The site addressed here on the plasmid stabilization system protein ParE from Prolixibacter poses a mixed chemical problem. Arginine, lysine and glutamate side chains lie beside aromatic rings and exposed loop backbone, so a binder must accommodate charge, nonpolar surface and hydrogen bonding within one footprint.

The target sequence was: MTQRKVILTPKAENEFSQLRKFLSGEWSPRVGTNLERKIDWLLEELVQNPESFPTTTSGDYHVARPGRTTSVFFTFDDREICIQSIVDTRLNPKVNNS

The starting antibody Fv was: VH: QVQLQESGPGLVAPSQSLSITCTVSGFSLKKADVNWVRQPPGKGLEWLGMIISNDDTYYNSALKSRLSISKDNSKSQVFLKMNSLHTDDTARYYCARDNDYEEPYWGQGTTVTVSS VL: DIVLTQSPASLSASVGETVTITCRASGNIYRDLAWYQQKQGKSPQLLVYYAAFTQDGVPSRFSGSGSGTQYSLKINSLQPDDFGSYYCQHLSHDSDTFGGGTKLEIK

Predicted complex (target, then binder):
Amino acid sequence: MTQRKVILTPKAENEFSQLRKFLSGEWSPRVGTNLERKIDWLLEELVQNPESFPTTTSGDYHVARPGRTTSVFFTFDDREICIQSIVDTRLNPKVNNS
Amino acid sequence: QVQLQESGPGLVAPSQSLSITCTVSGFSLKKADVNWVRQPPGKGLEWLGMIISNDDTYYNSALKSRLSISKDNSKSQVFLKMNSLHTDDTARYYCARDNDYEEPYWGQGTTVTVSS
Amino acid sequence: DIVLTQSPASLSASVGETVTITCRASGNIYRDLAWYQQKQGKSPQLLVYYAAFTQDGVPSRFSGSGSGTQYSLKINSLQPDDFGSYYCQHLSHDSDTFGGGTKLEIK
Repeated sequence: MTQRKVILTPKAENEFSQLRKFLSGEWSPRVGTNLERKIDWLLEELVQNPESFPTTTSGDYHVARPGRTTSVFFTFDDREICIQSIVDTRLNPKVNNS
Repeated sequence: QVQLQESGPGLVAPSQSLSITCTVSGFSLKKADVNWVRQPPGKGLEWLGMIISNDDTYYNSALKSRLSISKDNSKSQVFLKMNSLHTDDTARYYCARDNDYEEPYWGQGTTVTVSS
Repeated sequence: DIVLTQSPASLSASVGETVTITCRASGNIYRDLAWYQQKQGKSPQLLVYYAAFTQDGVPSRFSGSGSGTQYSLKINSLQPDDFGSYYCQHLSHDSDTFGGGTKLEIK
């Protein structure tokens, strides 16, 4: 094996699909396209150097942040990189305290 | 059309406070991340901080103790306050909308001179 | 905190030449790097985002490249309108940083 493969859990696939649809519809098609491009480039980096990404406090996951609002949680072993979750604060906003 | 415009005091004495208002139009601050950036005369760009769509704020660590950013969504205004001014704070101050995965929009900037 | 070191600080070149400006990050920024152009007396304008994607309306003679800690902006066949300052930028979830800038003067 010269290269790990990248897989997404069903949860991560659904979250990414929802995020693409949300950003494309509620913000703009260009925002959705740019998210896809940024994620594709992130996956290239994950394949090469997954251990260089910081871990969560619990140590259960590594975290990549392709944008300020987007977090990608993943695990990996010698053979695979598994994308466990993709979340975005714009899709799941906090209560506004302004 | 997306627009941002900064309004500030022009001239301020050292040790006083700076207040700058960024007035926006063409978009909702509830769907925007707004950054503050300054540029001293003849020098480079320096990020000051930001307020994002959910009202969280983040600041340049070197300046954090002197900075405060807030907004009023209903007035379409973002506010920058900087305390304890020094002459080194003389700069052109910009606000910019820089949402993830969108093109950024910058104001024209406003010049603030800190001098006695 | 990520520090961006930009080089050269200034550069003179003739119309028609090709120039390259570099930006080195203090740690891996995973292609999250933008390039801005600022003409005298104007606000900064985005040229490149995500290291290599050219913003709509930017001439094709501008191109970005790089990964990891090393990034470049290339300007082919310089035009008189290209003079000004250039900045690299990295935006993270809780901070932003700019390189020190490169002043490009046309001979």

All structures and outcomes were computed, and none was confirmed by experiment. Heavy- and light-chain residues carry the prefixes H: and L: and are numbered sequentially along each chain, while target residues have no prefix. Each candidate was compared with the parent sequence, the best design at that point.

## Candidate 1: L:Y30

The mutation L:Y30→F removed the hydroxyl from a CDR-L1 tyrosine that rested against target F53. Predicted binding was essentially unchanged, and the parent sequence was kept. The phenylalanine still met F53 and also reached E45, suggesting that the ring alone sufficed at this stage.

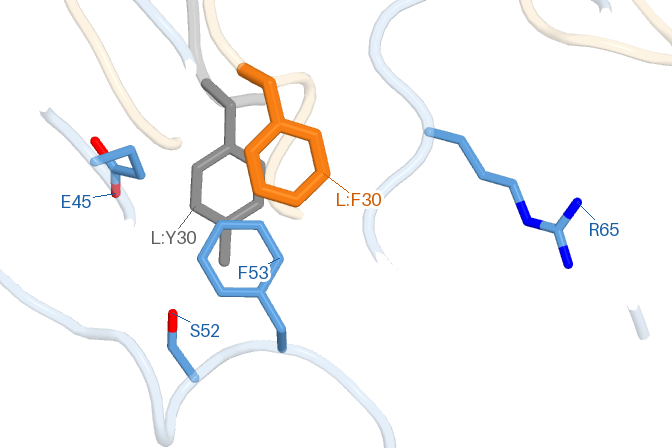
L:Y30→F, with the old side chain gray, the new one orange, and target E45, S52, F53 and R65 blue. Only one of the repeated predictions is pictured each time, with dashes for its possible hydrogen bonds; the text goes by what most predictions agree on, which may be fewer bonds.

## Candidate 2: H:D55 and L:R31

H:D55→G/L:R31→L replaced a CDR-H2 aspartate without persistent target contacts and a CDR-L1 arginine that lay against W41 and formed a salt bridge with E45. The modelled interface was no better or worse, so neither mutation was adopted. The glycine found no partner, while the leucine touched both W41 and E45. Nonpolar contact may have compensated for the lost charge pair.

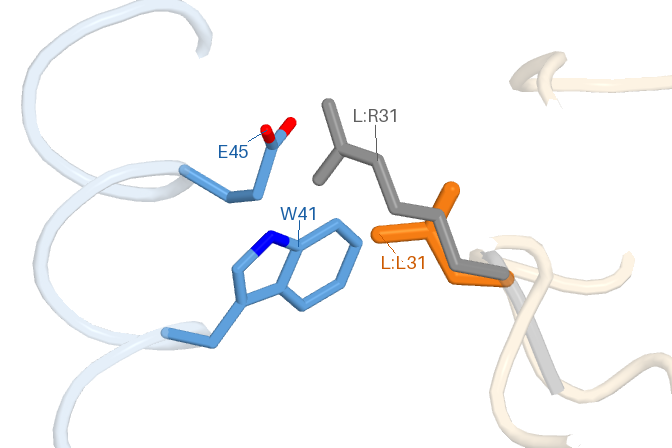
L:R31→L beside target W41 and E45, with the old binder superimposed on the new pose.

## Candidate 3: H:M50, L:Y50 and L:D56

In H:M50→D/L:Y50→E/L:D56→Y, the CDR-H2 methionine had contacted R68, while in CDR-L2 the tyrosine had leaned on K38 and the aspartate had paired with R30. This candidate was a poorer predicted binder and was discarded. It could not be placed reliably on the target, so no contacts explained the loss.

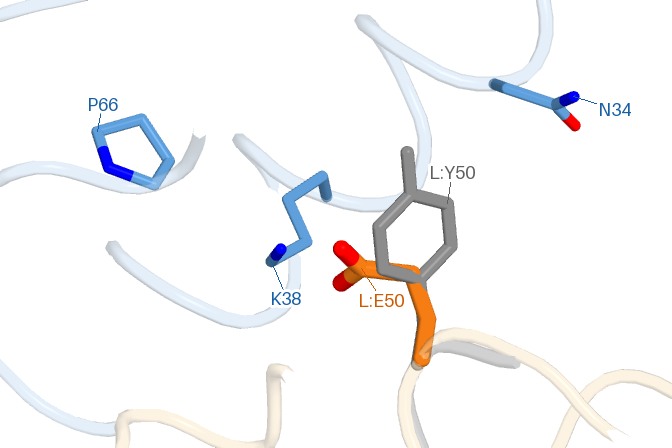
L:Y50→E overlaid on the earlier pose, near target N34, K38 and P66.

## Candidate 4: L:L91

L:L91→S put a small polar residue in place of a CDR-L3 leucine lying against R68. The effect on predicted binding was negligible, and leucine stayed. The serine hydrogen-bonded to R68, apparently exchanging one interaction for another of similar worth.

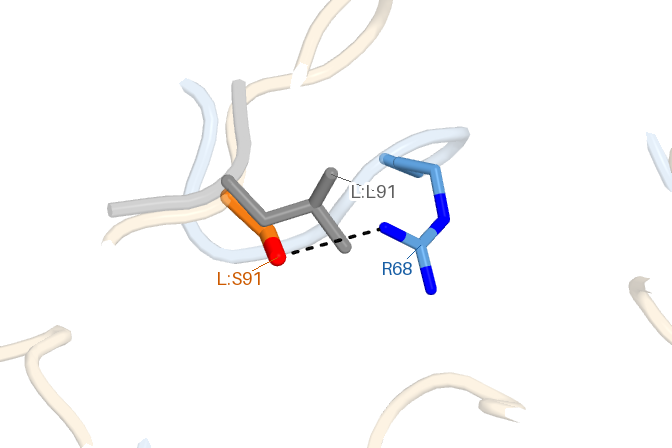
L:L91→S next to target R68.

## Candidate 5: L:D32 and L:A52

L:D32→N/L:A52→P neutralized a CDR-L1 aspartate that grazed K38 and P66, and replaced a CDR-L2 alanine with no lasting contact. The modelled interface improved, and this candidate became the parent sequence.

The contacts offered little explanation: the asparagine only brushed P66 and G67, the proline had no steady partner, and H:D100 lost contacts with G67 and R68. An amide may be cheaper to bury than a carboxylate, and proline may stiffen its loop, but neither mutation was tested alone.

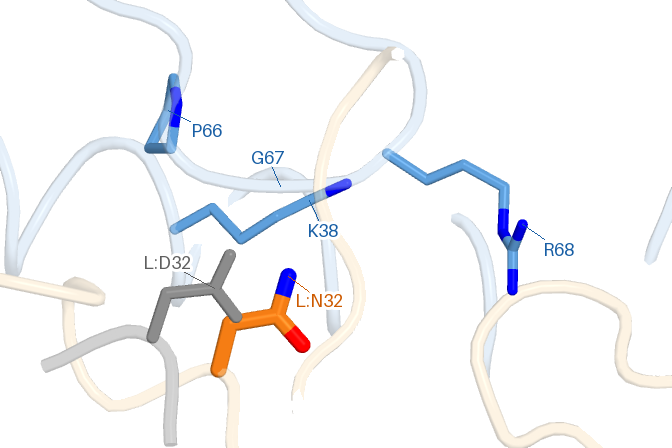
L:D32→N among target K38, P66, G67 and R68.

## Candidate 6: H:N99, L:Q55 and L:H93

H:N99→D/L:Q55→D/L:H93→Q altered a CDR-H3 asparagine touching W27, a CDR-L2 glutamine hydrogen-bonded to R30, and a CDR-L3 histidine that met R65, R68 and the G67 backbone. Predicted binding stayed level, and the set was dropped. L:D55 formed a salt bridge with R30, whereas the other two new residues made only glancing contact. Gains and losses may have cancelled.

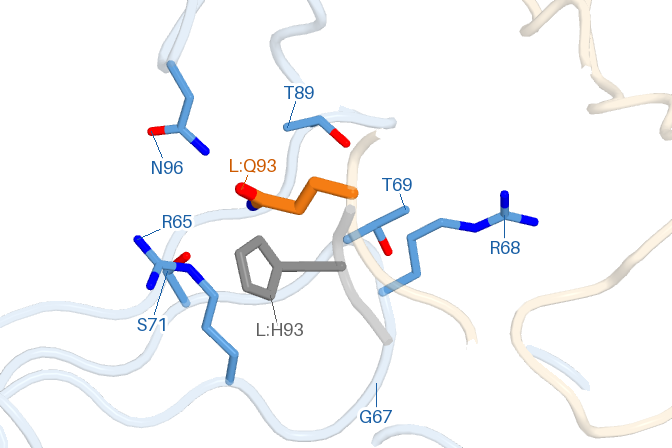
L:H93→Q with nearby target residues, including R65, G67, R68 and S71.

## Candidate 7: L:N32, L:Y50 and L:S92

Before L:N32→D/L:Y50→A/L:S92→L, the tyrosine had covered N34, K38 and W41, while the asparagine and the CDR-L3 serine had skimmed the loop from P66 to R68. The combination was predicted to impair binding and was rejected. The binder shifted, with the alanine scarcely reaching K38, the aspartate disengaged and the leucine just grazing R68. Loss of the broad aromatic contact was a plausible cause, although the restored charge or the bulkier leucine could have contributed.

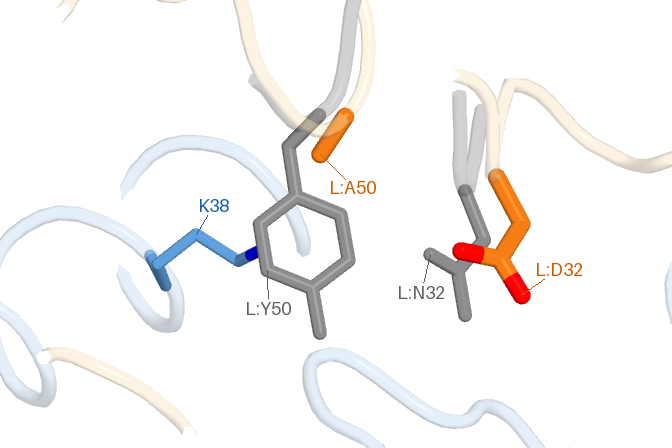
L:Y50→A/L:N32→D near target K38, with the old binder superimposed on the new pose.

## Candidate 8: L:Y50 and L:D96

L:Y50→D/L:D96→S removed the same ring from N34, K38 and W41, along with a CDR-L3 salt bridge to R68. The result was a comparable predicted binder, which left the parent sequence in place. In a shifted pose, the new aspartate paired with R37 and K38, and the serine had no stable contact. The tyrosine thus seemed replaceable when salt bridges made up for its packing.

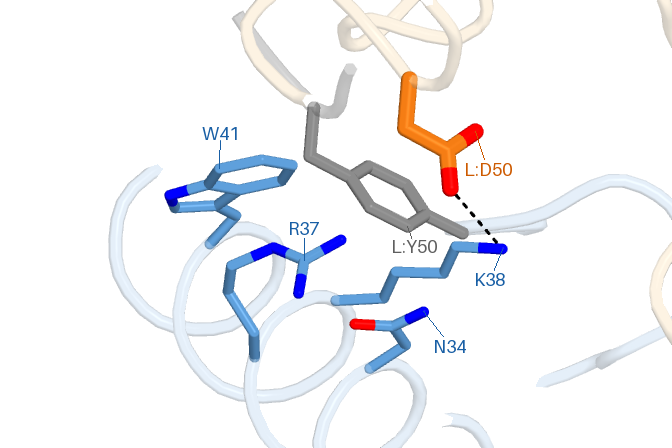
L:Y50→D facing target N34, R37, K38 and W41.

## Candidate 9: L:F53

L:F53→V shortened a CDR-L2 side chain that spanned R37 and W41. The modelled interface held steady, and the mutation was not retained. Valine kept only the W41 contact, but L:P52 now met that tryptophan too, perhaps making up for the missing ring.

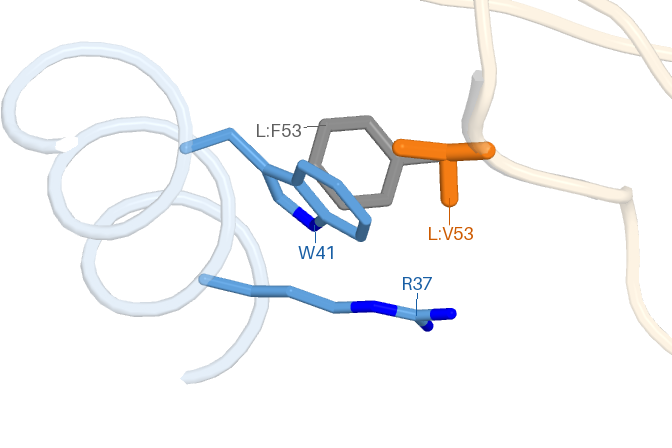
L:F53→V beside target R37 and W41, with the old binder superimposed on the new pose.

## Candidate 10: H:D100

H:D100→N took the charge from a CDR-H3 residue that had a salt bridge with K38 and a backbone hydrogen bond to N34. This single mutation was predicted to improve binding and was carried forward.

The asparagine settled against R68, hydrogen-bonding to its backbone and to T69, while its own backbone bonded to K38. H:E102 took over the K38 salt bridge and gained contacts with R30 and N34. Because an amide can donate as well as accept hydrogen bonds, it probably suited the target loop better, leaving a neighbouring acid to balance the lysine.

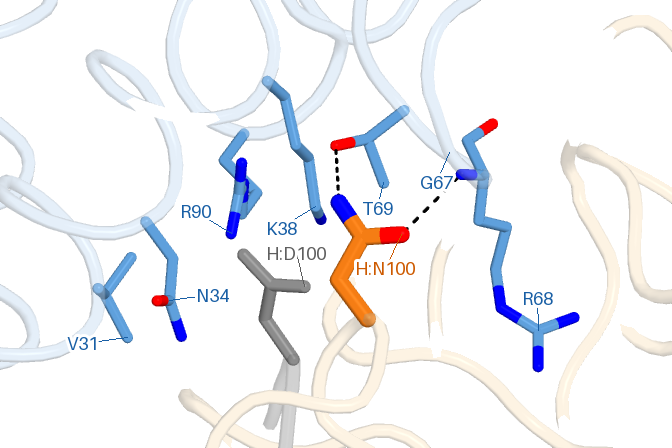
H:D100→N amid target residues including N34, K38, R68 and T69.

## Candidate 11: L:Y30, L:N32 and L:S95

L:Y30→W/L:N32→S/L:S95→K changed CDR-L1 and CDR-L3. The tyrosine had contacted F53 and P54 and bonded to the S52 backbone, the asparagine to the backbones of R65 and G67, and the serine had brushed R68. The modelled interface deteriorated sharply, and the parent sequence stood.

The pose moved. Tryptophan preserved the packing without the hydrogen bond, and neither L:S32 nor L:K95 engaged the target. Serine may have been too short to reach the loop, and lysine may have been unwelcome near R68.

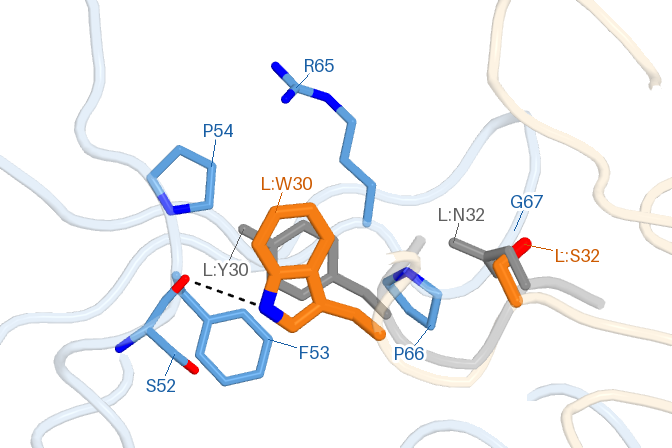
L:Y30→W/L:N32→S with target S52 to P54 and R65 to G67.

## Candidate 12: L:Y30, L:P52 and L:S92

L:Y30→N/L:P52→M/L:S92→I replaced the ring lying on F53 and P54, the proline now resting on W41, and a serine whose backbone bonded to R68. A much poorer predicted binder resulted and was set aside. No dependable pose emerged, so lost aromatic packing, a looser loop and crowding near R68 all remained conjectures.

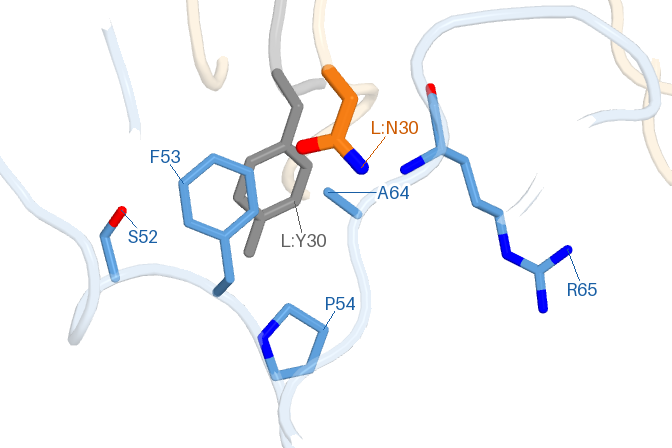
L:Y30→N with target S52, F53, P54, A64 and R65.

## Candidate 13: L:R31

L:R31→L recurred alone, again removing the arginine that touched W41 and paired with E45. The candidate was a better predicted binder and became the parent sequence. Leucine maintained contact with both residues without the salt bridge. A compact nonpolar side chain may have suited this patch, but given the neutral result of candidate 2, the benefit apparently depended on the surrounding sequence.

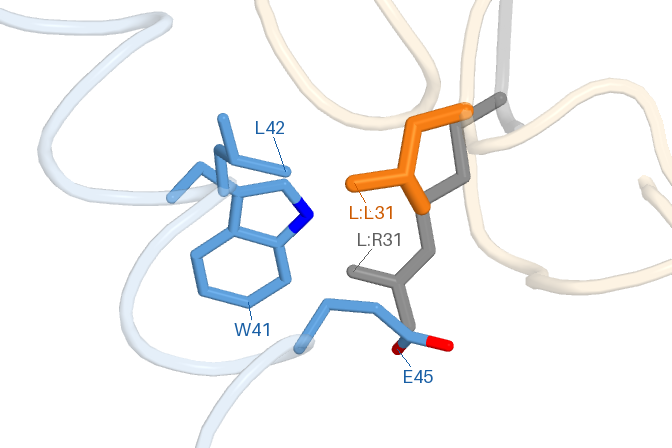
L:R31→L against target W41, L42 and E45.

## Candidate 14: H:N99, L:Y49 and L:F53

H:N99→D/L:Y49→F/L:F53→I changed an asparagine at the edge of W27, a framework tyrosine hydrogen-bonded to N34 and R37, and the phenylalanine over R37 and W41. The modelled interface improved, and all three mutations were kept.

L:F49 lay against N34 and K38, and L:I53 against R37 and K38, while H:D99 remained peripheral. H:E102 added packing with K38 and L:Y50 reached L42, although L:L31 lost W41. Closer nonpolar contact along the aliphatic parts of the basic side chains was a likely reason, though no single mutation could be credited.

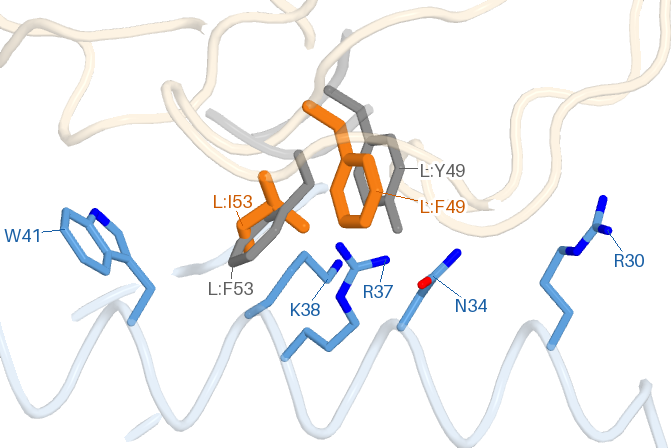
L:Y49→F/L:F53→I along target R30, N34, R37, K38 and W41.

## Candidate 15: L:Q55

L:Q55→D introduced an acid where glutamine now hydrogen-bonded to N34. Predicted binding hardly moved, and glutamine was retained. The aspartate formed a salt bridge with R30 as H:E103 lost its own, so the arginine appeared merely to have changed partners.

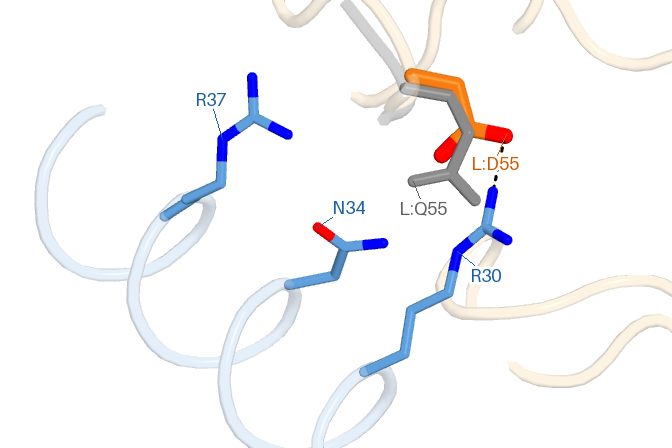
L:Q55→D near target R30, N34 and R37.

## Candidate 16: H:K31

H:K31→S trimmed a CDR-H1 lysine that paired with E26 and lay across W27. This gave an equivalent predicted binder and was not taken forward. Serine made only faint contact with W27, suggesting that the lysine's interactions had added little net benefit.

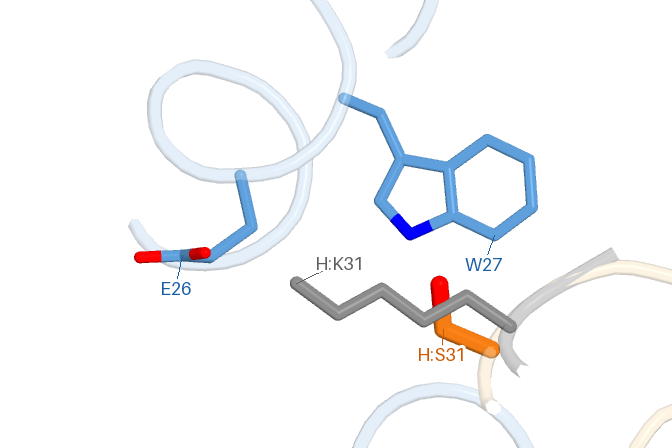
H:K31→S beside target E26 and W27.

## Candidate 17: L:Q55

L:Q55→R placed a positive charge at the glutamine bonded to N34. The modelled interface neither improved nor deteriorated, and the parent sequence was unchanged. Arginine found no consistent partner, and H:D33 lost its salt bridge with R68. Tolerance of either charge implied that this position contributed little.

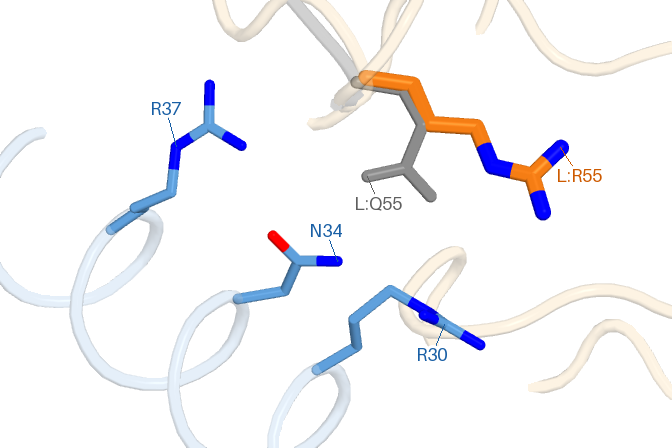
L:Q55→R near target R30, N34 and R37.

## The resulting design

Candidate 14 was the best design overall and a far better predicted binder than the start, with a confidently modelled interface. It carried H:N99→D/H:D100→N and L:R31→L/L:D32→N/L:Y49→F/L:A52→P/L:F53→I.

Its sequence was: VH: QVQLQESGPGLVAPSQSLSITCTVSGFSLKKADVNWVRQPPGKGLEWLGMIISNDDTYYNSALKSRLSISKDNSKSQVFLKMNSLHTDDTARYYCARDDNYEEPYWGQGTTVTVSS VL: DIVLTQSPASLSASVGETVTITCRASGNIYLNLAWYQQKQGKSPQLLVFYAPITQDGVPSRFSGSGSGTQYSLKINSLQPDDFGSYYCQHLSHDSDTFGGGTKLEIK

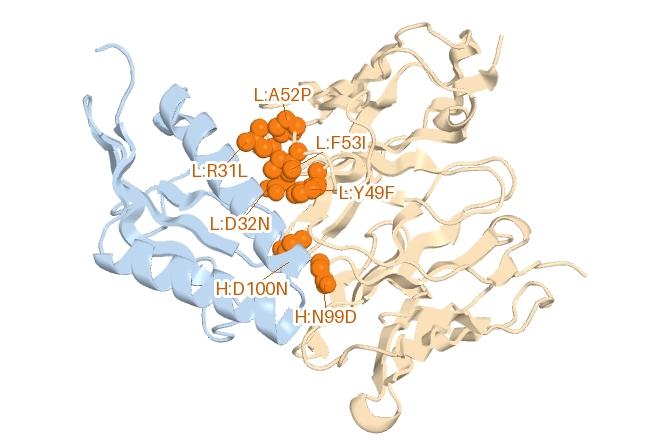
The final complex, with the target pale blue, the binder pale orange, and side chains that differ from the start as orange spheres.

At the target loop from R65 to T69, the predictions favored neutral amides able to hydrogen-bond to backbone. The evidence was direct for H:N100 and came only from combined mutations for L:N32. Acids sat around them, with H:D33, H:D98 and L:D96 pairing with R68, H:E102 with K38 and R90, and H:E103 with R30.

Along the helix from N34 to E45, the favored surface was largely nonpolar, comprising L:F49, L:Y50, L:P52, L:I53 and L:L31, of which only the leucine showed a benefit in isolation. Target F53 and P54 appeared to call for an aromatic ring such as that of L:Y30.

The predictions gave little reason to pursue salt bridges for their own sake, since adding one at L:Q55 or removing one at H:K31 made no appreciable difference. They argued chiefly against combined mutations that disturbed L:Y30, L:N32 or L:Y50 without supplying replacement contacts.